The target is the archaeal protein FpoC.

Target sequence: MAEISEKPTVEEISTLLRNKFSDKLKVTGTATRRVFVKVEKDAIHPVCEYIHNILSFEHATSIMGNDMKDHMEVIYHLSNYYSGVIIELTTDLPLDDLHVRSVSDIWGGGNWHERETHELFGIVFDGHPKLERLLTPDSYEFYPFRKSYKLRGQE

Starting binder, an 86-residue minibinder: MEELKELYKELKEFENEVINDDDDDNFFKKFDKYYELKKKYRDLFYKYLKELKESGGNKGFKKELLEYLIKFYLLFKIIWDEIYRN

A model of the two together, with the target as the first chain:
Amino acid sequence: MAEISEKPTVEEISTLLRNKFSDKLKVTGTATRRVFVKVEKDAIHPVCEYIHNILSFEHATSIMGNDMKDHMEVIYHLSNYYSGVIIELTTDLPLDDLHVRSVSDIWGGGNWHERETHELFGIVFDGHPKLERLLTPDSYEFYPFRKSYKLRGQE
Amino acid sequence: MEELKELYKELKEFENEVINDDDDDNFFKKFDKYYELKKKYRDLFYKYLKELKESGGNKGFKKELLEYLIKFYLLFKIIWDEIYRN
């Protein structure tokens, strides 16, 4: 097993991620306390598992959506409070397949973030234990932050 | 919805603190407060979802909650971007 520093640096984290997941992920940048990572959607769960279990990132601060018109982005902010490092993971979802595996089994806080993002963008987090609309039944709904839809009164 | 209104006001005040604070030594303090406010918002929103369900899905109450969901999402995103601008 690889030995991990008790307080891994941004560069150590970047190297570990590149080495473990080279075909599935690209470290796209770093800053003083941040690692920016693009991950293929089918690798989100095993990458997140590694980040939590091996790199000790105990908090999912947010999970967000972003409508890029020709695809959807999902953005994860993951933190290791002890080392002070934050990883920003992004993954692209094609508009005809707005699915990505839930990480709510990894971080309990992800439960709310995924429900919120589902409500606003219509992104489906597969395996989420209670992925239903917060405000309205699943069978009818518009998604306020999709570019193809305008909220009443938002103009 | 008085509690959501007060929390939104608190979050706006925090936004101003973050905008006016260029000291990188305060990064974790800002991050901790951001996380605390997100958890507070989650808990409060779930409370009102329960009240909405118990009210039989009152249309005006539901519309007001959706407006807050949108407002909070956008404001948290702005604050996050400001915390990480450096």
């Amino acid at each position: 097993m690889a030995e991990i520093s008790e307080k891994p640096t941004v560069e150590e984290i970047s190297t570990l991620l590149r080495n473990k997941f080279s075909d599935k992920l690209k470290v796209t940048g770093t800053a003083t306390r941040r690692v920016f990572v693009k991950v293929e959607k089918d690798a989100i769960h095993p990458v997140c598992e590694y980040i939590h279990n091996i790199l000790s990132f105990e908090h999912a601060t947010s999970i967000m959506g972003n409508d890029m018109k020709d695809h959807m982005e999902v953005i994860y902010h993951l933190s290791n409070y002890y080392s002070g490092v934050i990883i920003e993971l992004t993954t692209d979802l094609p508009l005809d397949d707005l699915h990505v595996r839930s990480v709510s089994d990894i971080w309990g806080g992800g439960n709310w973030h995924e429900r919120e993002t589902h409500e606003l963008f219509g992104i489906v987090f597969d395996g989420h234990p209670k992925l239903e609309r917060l405000l309205t039944p699943d069978s009818y709904e518009f998604y306020p932050f999709r570019k193809s839809y305008k909220l009443r009164g938002q103009e | 919805m008085e509690e959501l209104k007060e929390l939104y006001k608190e979050l706006k005040e925090f936004e101003n603190e973050v905008i006016n604070d260029d000291d990188d030594d305060n990064f974790f303090k800002k991050f901790d407060k951001y996380y605390e406010l997100k958890k507070k918002y989650r808990d409060l929103f779930y409370k009102y979802l329960k009240e909405l369900k118990e009210s039989g899905g009152n249309k005006g109450f539901k519309k007001e909650l959706l407006e807050y969901l949108i407002k909070f999402y956008l404001l948290f995103k702005i604050i996050w971007d400001e915390i990480y601008r450096n």

The site spans the target's strands around T61 and I86, a helical stretch from W112 to F121, and loops carrying R33, Y81, L135 and F145. The binder faces it mainly with helices 2 and 3.

Structures and changes in binding alike are computed, not measured. Each variant alters the incumbent, the best design so far, and replaces it only if predicted to be better.

## Variant 1

Do L to D at position 52 and L to W at position 65 reduce predicted binding?

Result: Yes, they reduce it. In the incumbent, L65 rests against target L135 and L52 grazes it. Charge or bulk may suit this nonpolar spot poorly, but the variant has no reliable pose to inspect.

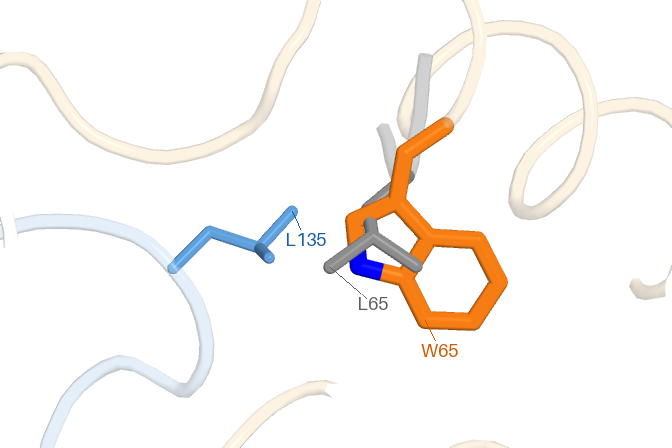
L65W near target L135, overlaid on the earlier pose, with the old side chain gray, the new one orange and target residues blue. Only one of the repeated predictions is pictured each time, with dashes for its possible hydrogen bonds; the text follows the consensus of the predictions, so the two can differ.

## Variant 2

With F to W at position 27 and K to H at position 38, is predicted binding worse?

Result: No, it's better, and this becomes the incumbent. The larger ring at 27 keeps target R33 and reaches target G84, which may explain the gain. H38, like the lysine, only brushes the target, and binder D24 loses its salt bridge to target R33.

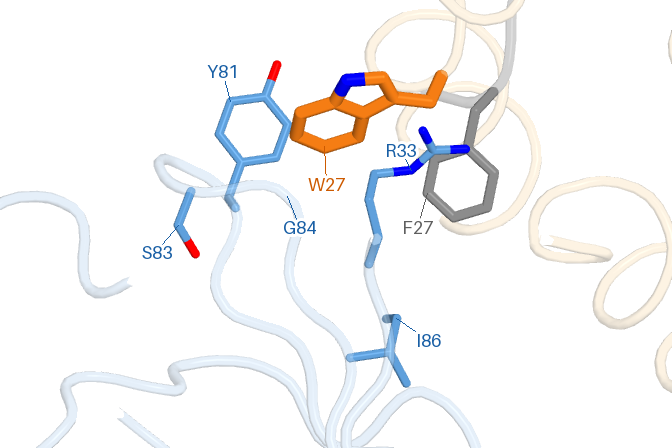
F27W with target R33, Y81 and G84.

## Variant 3

True or false: with F to M at position 45 and L to F at position 69, predicted binding falls?

Result: True, it is expected to bind less well. M45 keeps target W112 but loses L135. F69 picks up that leucine, yet neighbouring binder residues lose packing. Either change could be responsible.

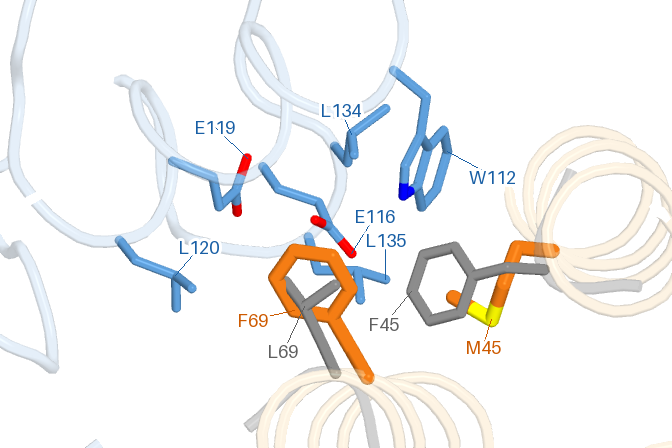
L69F and F45M with target W112, L120 and L135.

## Variant 4

Would K to Q at position 62 make a stronger or weaker predicted binder?

Result: Neither; it seems equivalent. Glutamine still lies against target L135, so the lysine's lost hydrogen bond to that backbone appears dispensable.

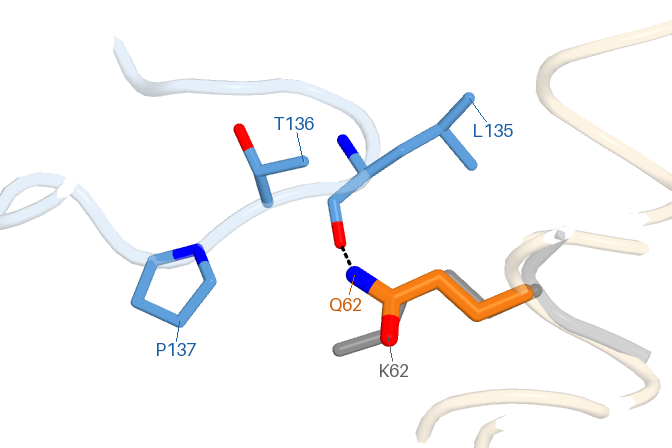
K62Q with target L135 and T136.

## Variant 5

What is the predicted consequence of F to N at position 31, F to Q at position 45 and L to Q at position 74?

Result: Reduced binding. F31 covers target H59, T61, S79 and Y81, whereas asparagine hardly reaches the surface. Q45 loses target L135, while Q74 keeps target F145. Replacing hydrophobic side chains with amides probably weakens packing.

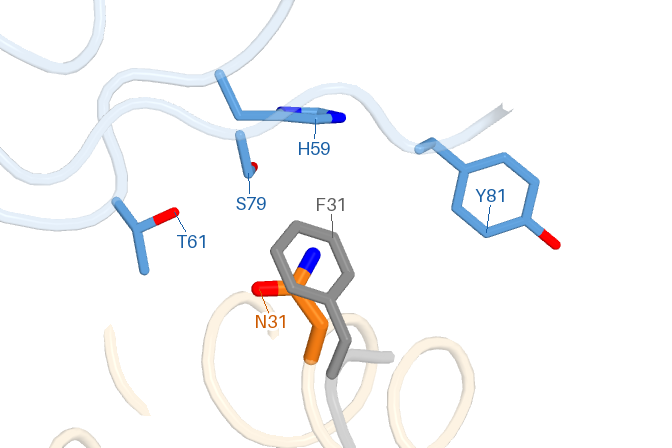
F31N with target H59, T61, S79 and Y81.

## Variant 6

Do F to Y at position 45, Y to W at position 73 and N to V at position 86 reduce predicted binding?

Result: Yes, sharply, and no dependable pose emerges. The incumbent's Y73 nestles among target M64, E116, L120, F121 and F145 and hydrogen-bonds to the target's G65 backbone. Tryptophan may not fit there, though the other changes could contribute.

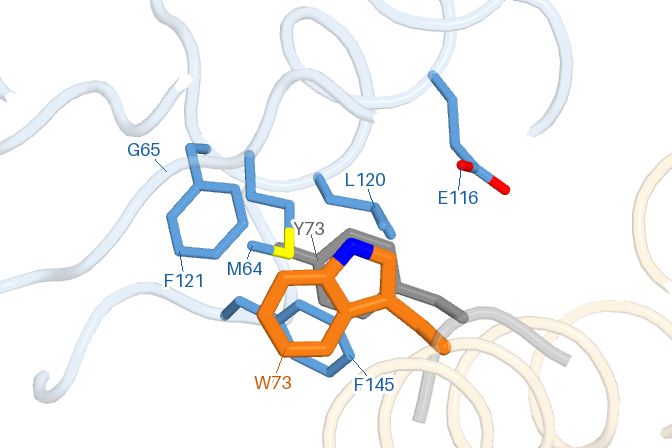
Y73W with target M64, G65, L120 and F121.

## Variant 7

With F to Q at position 45 and D to H at position 81, is predicted binding worse?

Result: Yes, much worse. Q45 again loses target L135, and binder Y41 and L69 let go of target W112. Position 81 gives up only a faint contact with target R34, so loosened packing around 45 seems the likelier cause.

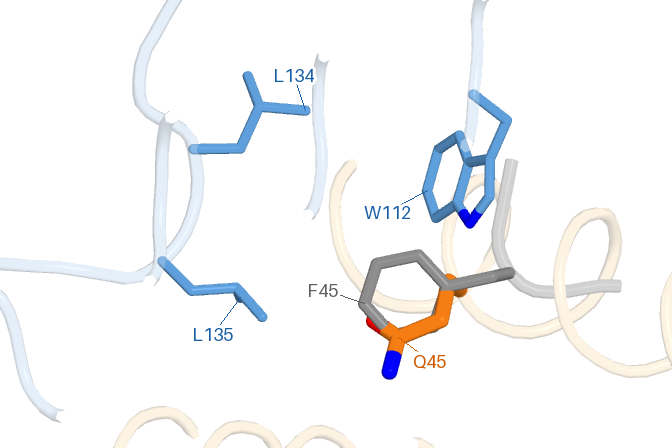
F45Q with target W112 and L135.

## Variant 8

True or false: with R to Y at position 42 and F to W at position 45, predicted binding falls?

Result: True, by a wide margin. Both original residues lean on target W112. Two bulkier rings might crowd it, but the modelled pose is too uncertain to tell.

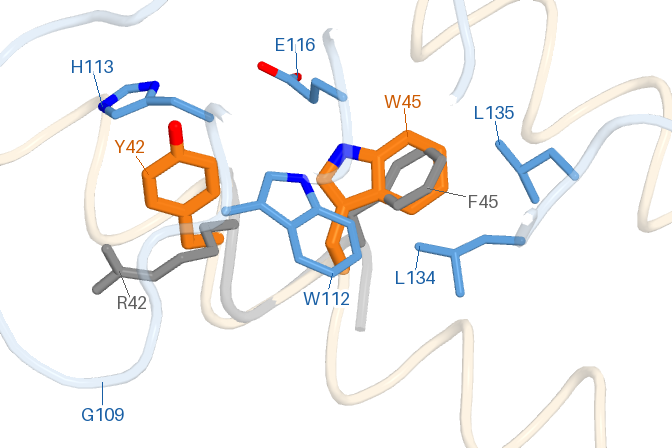
R42Y and F45W with target W112 and L135.

## Variant 9

Would Y to F at position 84 make a stronger or weaker predicted binder?

Result: Neither; it looks comparable. Phenylalanine stops packing against target R34 but keeps the backbone hydrogen bond to it and the contact with target I86. The hydroxyl seems unnecessary.

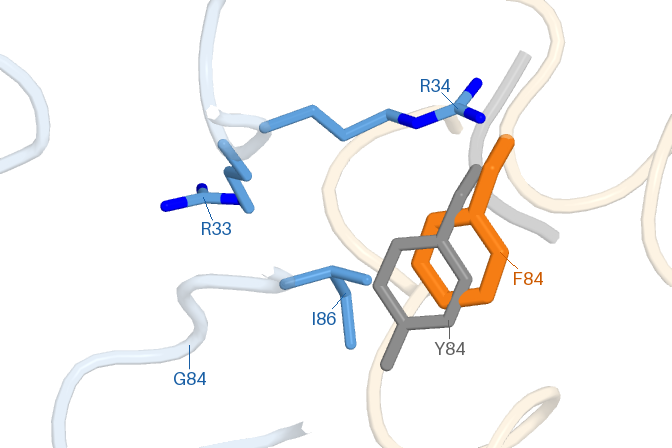
Y84F with target R34 and I86.

## Variant 10

What is the predicted consequence of Y to H at position 35, H to F at position 38 and Y to D at position 73?

Result: Greatly reduced binding. D73 abandons tyrosine's hydrophobic contacts and backbone hydrogen bond and puts a negative charge beside target E116, probably the main cost. H35 shifts from target H59 to T61, and F38 settles against target W112 and H113.

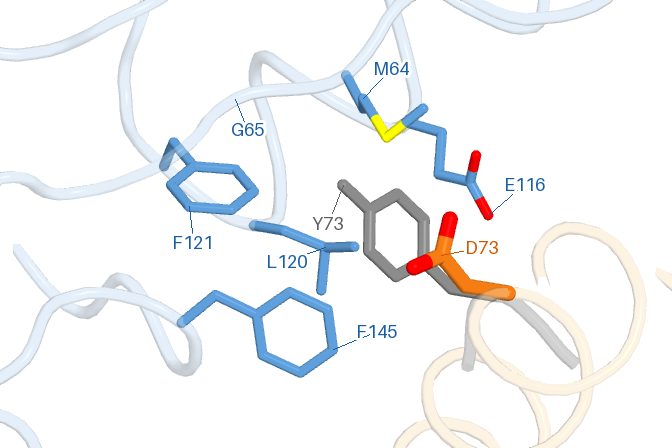
Y73D with target M64, E116, L120 and F121.

## Variant 11

Does F to G at position 31 reduce predicted binding?

Result: Yes, it does. Glycine makes no lasting target contact, and binder F28 and Y35 lose target Y81 and H59, respectively. This lone change suggests that the ring supports the whole patch, although glycine may also loosen helix 2.

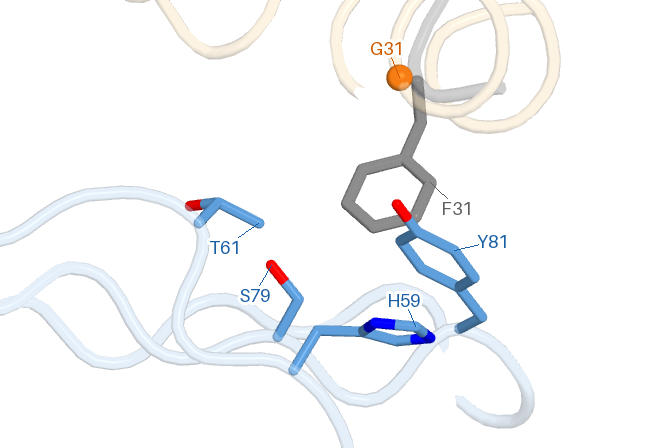
F31G with target H59, T61, S79 and Y81.

## Variant 12

With F to R at position 28, I to M at position 70 and Y to W at position 84, is predicted binding worse?

Result: No, it's much better, and this is the new incumbent. R28 adds hydrogen bonds to the backbone of target Y81 and Y82, despite nearing positively charged target K7. W84 extends its packing to target R33, whose salt bridge with binder D24 returns. M70 keeps target P144 and F145. No single change can be credited.

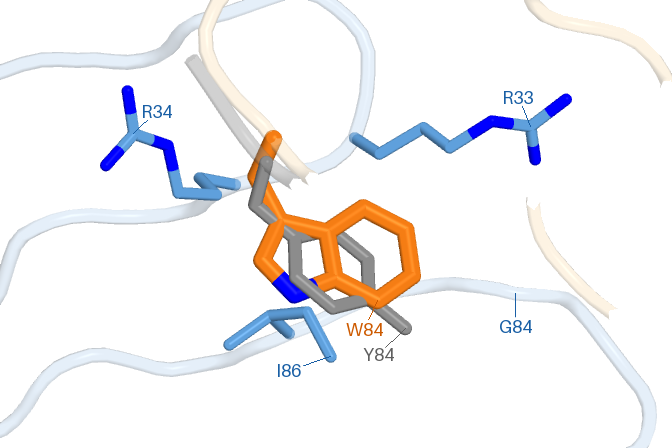
Y84W with target R33, R34 and I86.

## Variant 13

True or false: with L to M at position 69, predicted binding falls?

Result: False; it is expected to bind about as well. Methionine trades target W112 for L134 and L135 while retaining E116, E119 and L120, apparently an even exchange of packing.

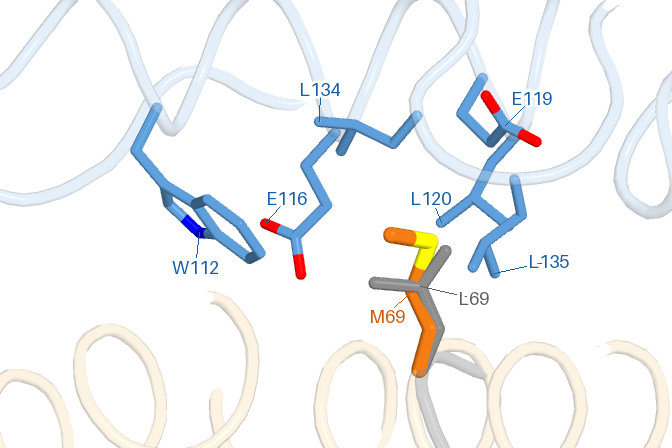
L69M with target W112, L120, L134 and L135.

## Variant 14

Would W to Q at position 27 and Y to F at position 46 make a stronger or weaker predicted binder?

Result: Far weaker, it seems. Q27 loses target R33, Y81 and G84, and F46 loses target W112. Binder D24's salt bridge and R28's hydrogen bond to target Y82 also disappear, suggesting that tryptophan steadies this end of the interface.

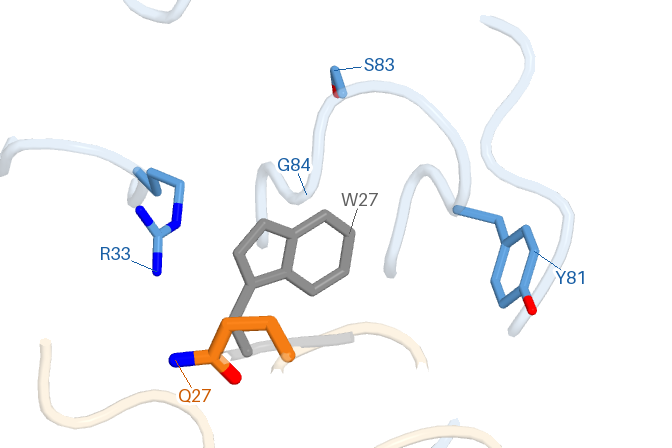
W27Q with target R33, Y81 and G84.

## Variant 15

What is the predicted consequence of W to V at position 80?

Result: Enhanced binding, and the change is kept. Valine still meets target T61 and H77, though it loses target I86 and the hydrogen bond to H77. Binder W27 gains target Y82 and S83, and binder Y34 hydrogen-bonds to the target's T61 backbone. The smaller side chain may let the binder seat more closely.

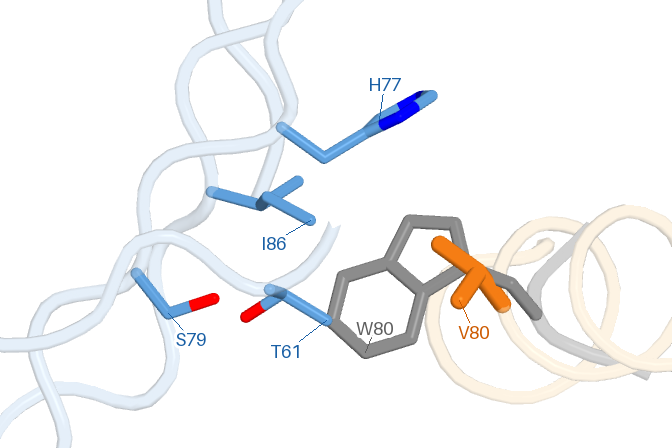
W80V with target T61, H77 and I86.

## Variant 16

Do R to E at position 42 and D to N at position 81 reduce predicted binding?

Result: No, it holds. E42 touches target W112 just as arginine does. N81 removes a negative charge near target E88, with no evident net benefit.

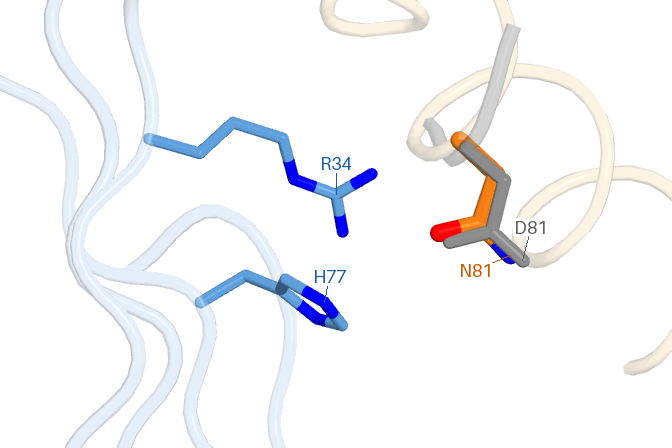
D81N with target R34 and H77.

## Variant 17

With Y to L at position 46, is predicted binding worse?

Result: No, the two designs are comparable. Leucine also rests on target W112, so this contact seems not to require a ring.

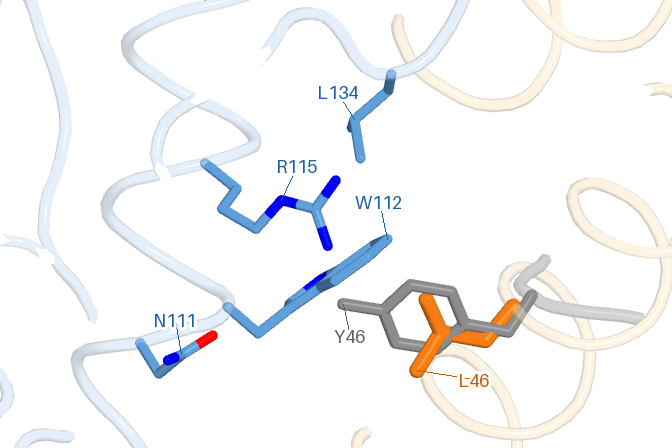
Y46L with target W112 and L134.

Variant 15 is the best design overall, predicted to bind far better than the start and with a confidently modelled interface. It carries W27, R28, H38, M70, V80 and W84.

Final sequence: MEELKELYKELKEFENEVINDDDDDNWRKKFDKYYELHKKYRDLFYKYLKELKESGGNKGFKKELLEYLMKFYLLFKIIVDEIWRN

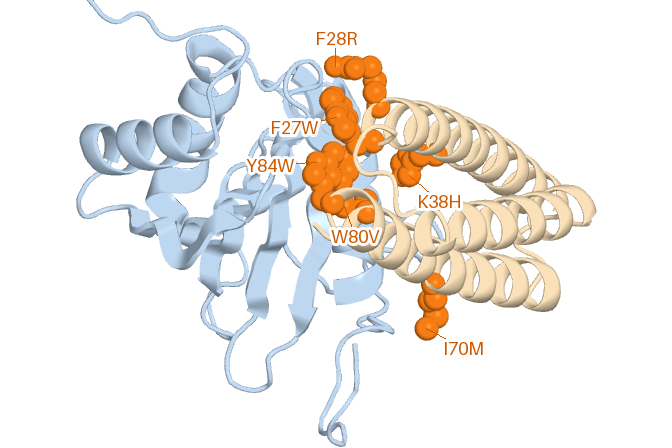
The final complex, with the target pale blue, the binder pale orange and side chains that differ from the start as orange spheres.

The predictions favor aromatic anchors on the binder: F31 over target H59, S79 and Y81, F45 between target W112 and L135, and Y73 in the pocket by target L120 and F121. Only position 31 is tested alone, though every variant replacing F45 or Y73 fares worse. They also favor tryptophans at 27 and 84 around target R33, and R28 reaching the target's Y82 backbone, each introduced alongside other changes. At 80, compact valine beats tryptophan, while positions 42, 46, 62, 69 and 81 allow some latitude.

The predictions argue against stripping the anchors of their rings, enlarging F45 or Y73, placing an acid beside target E116, or bringing charge and extra bulk to the leucines facing target L135.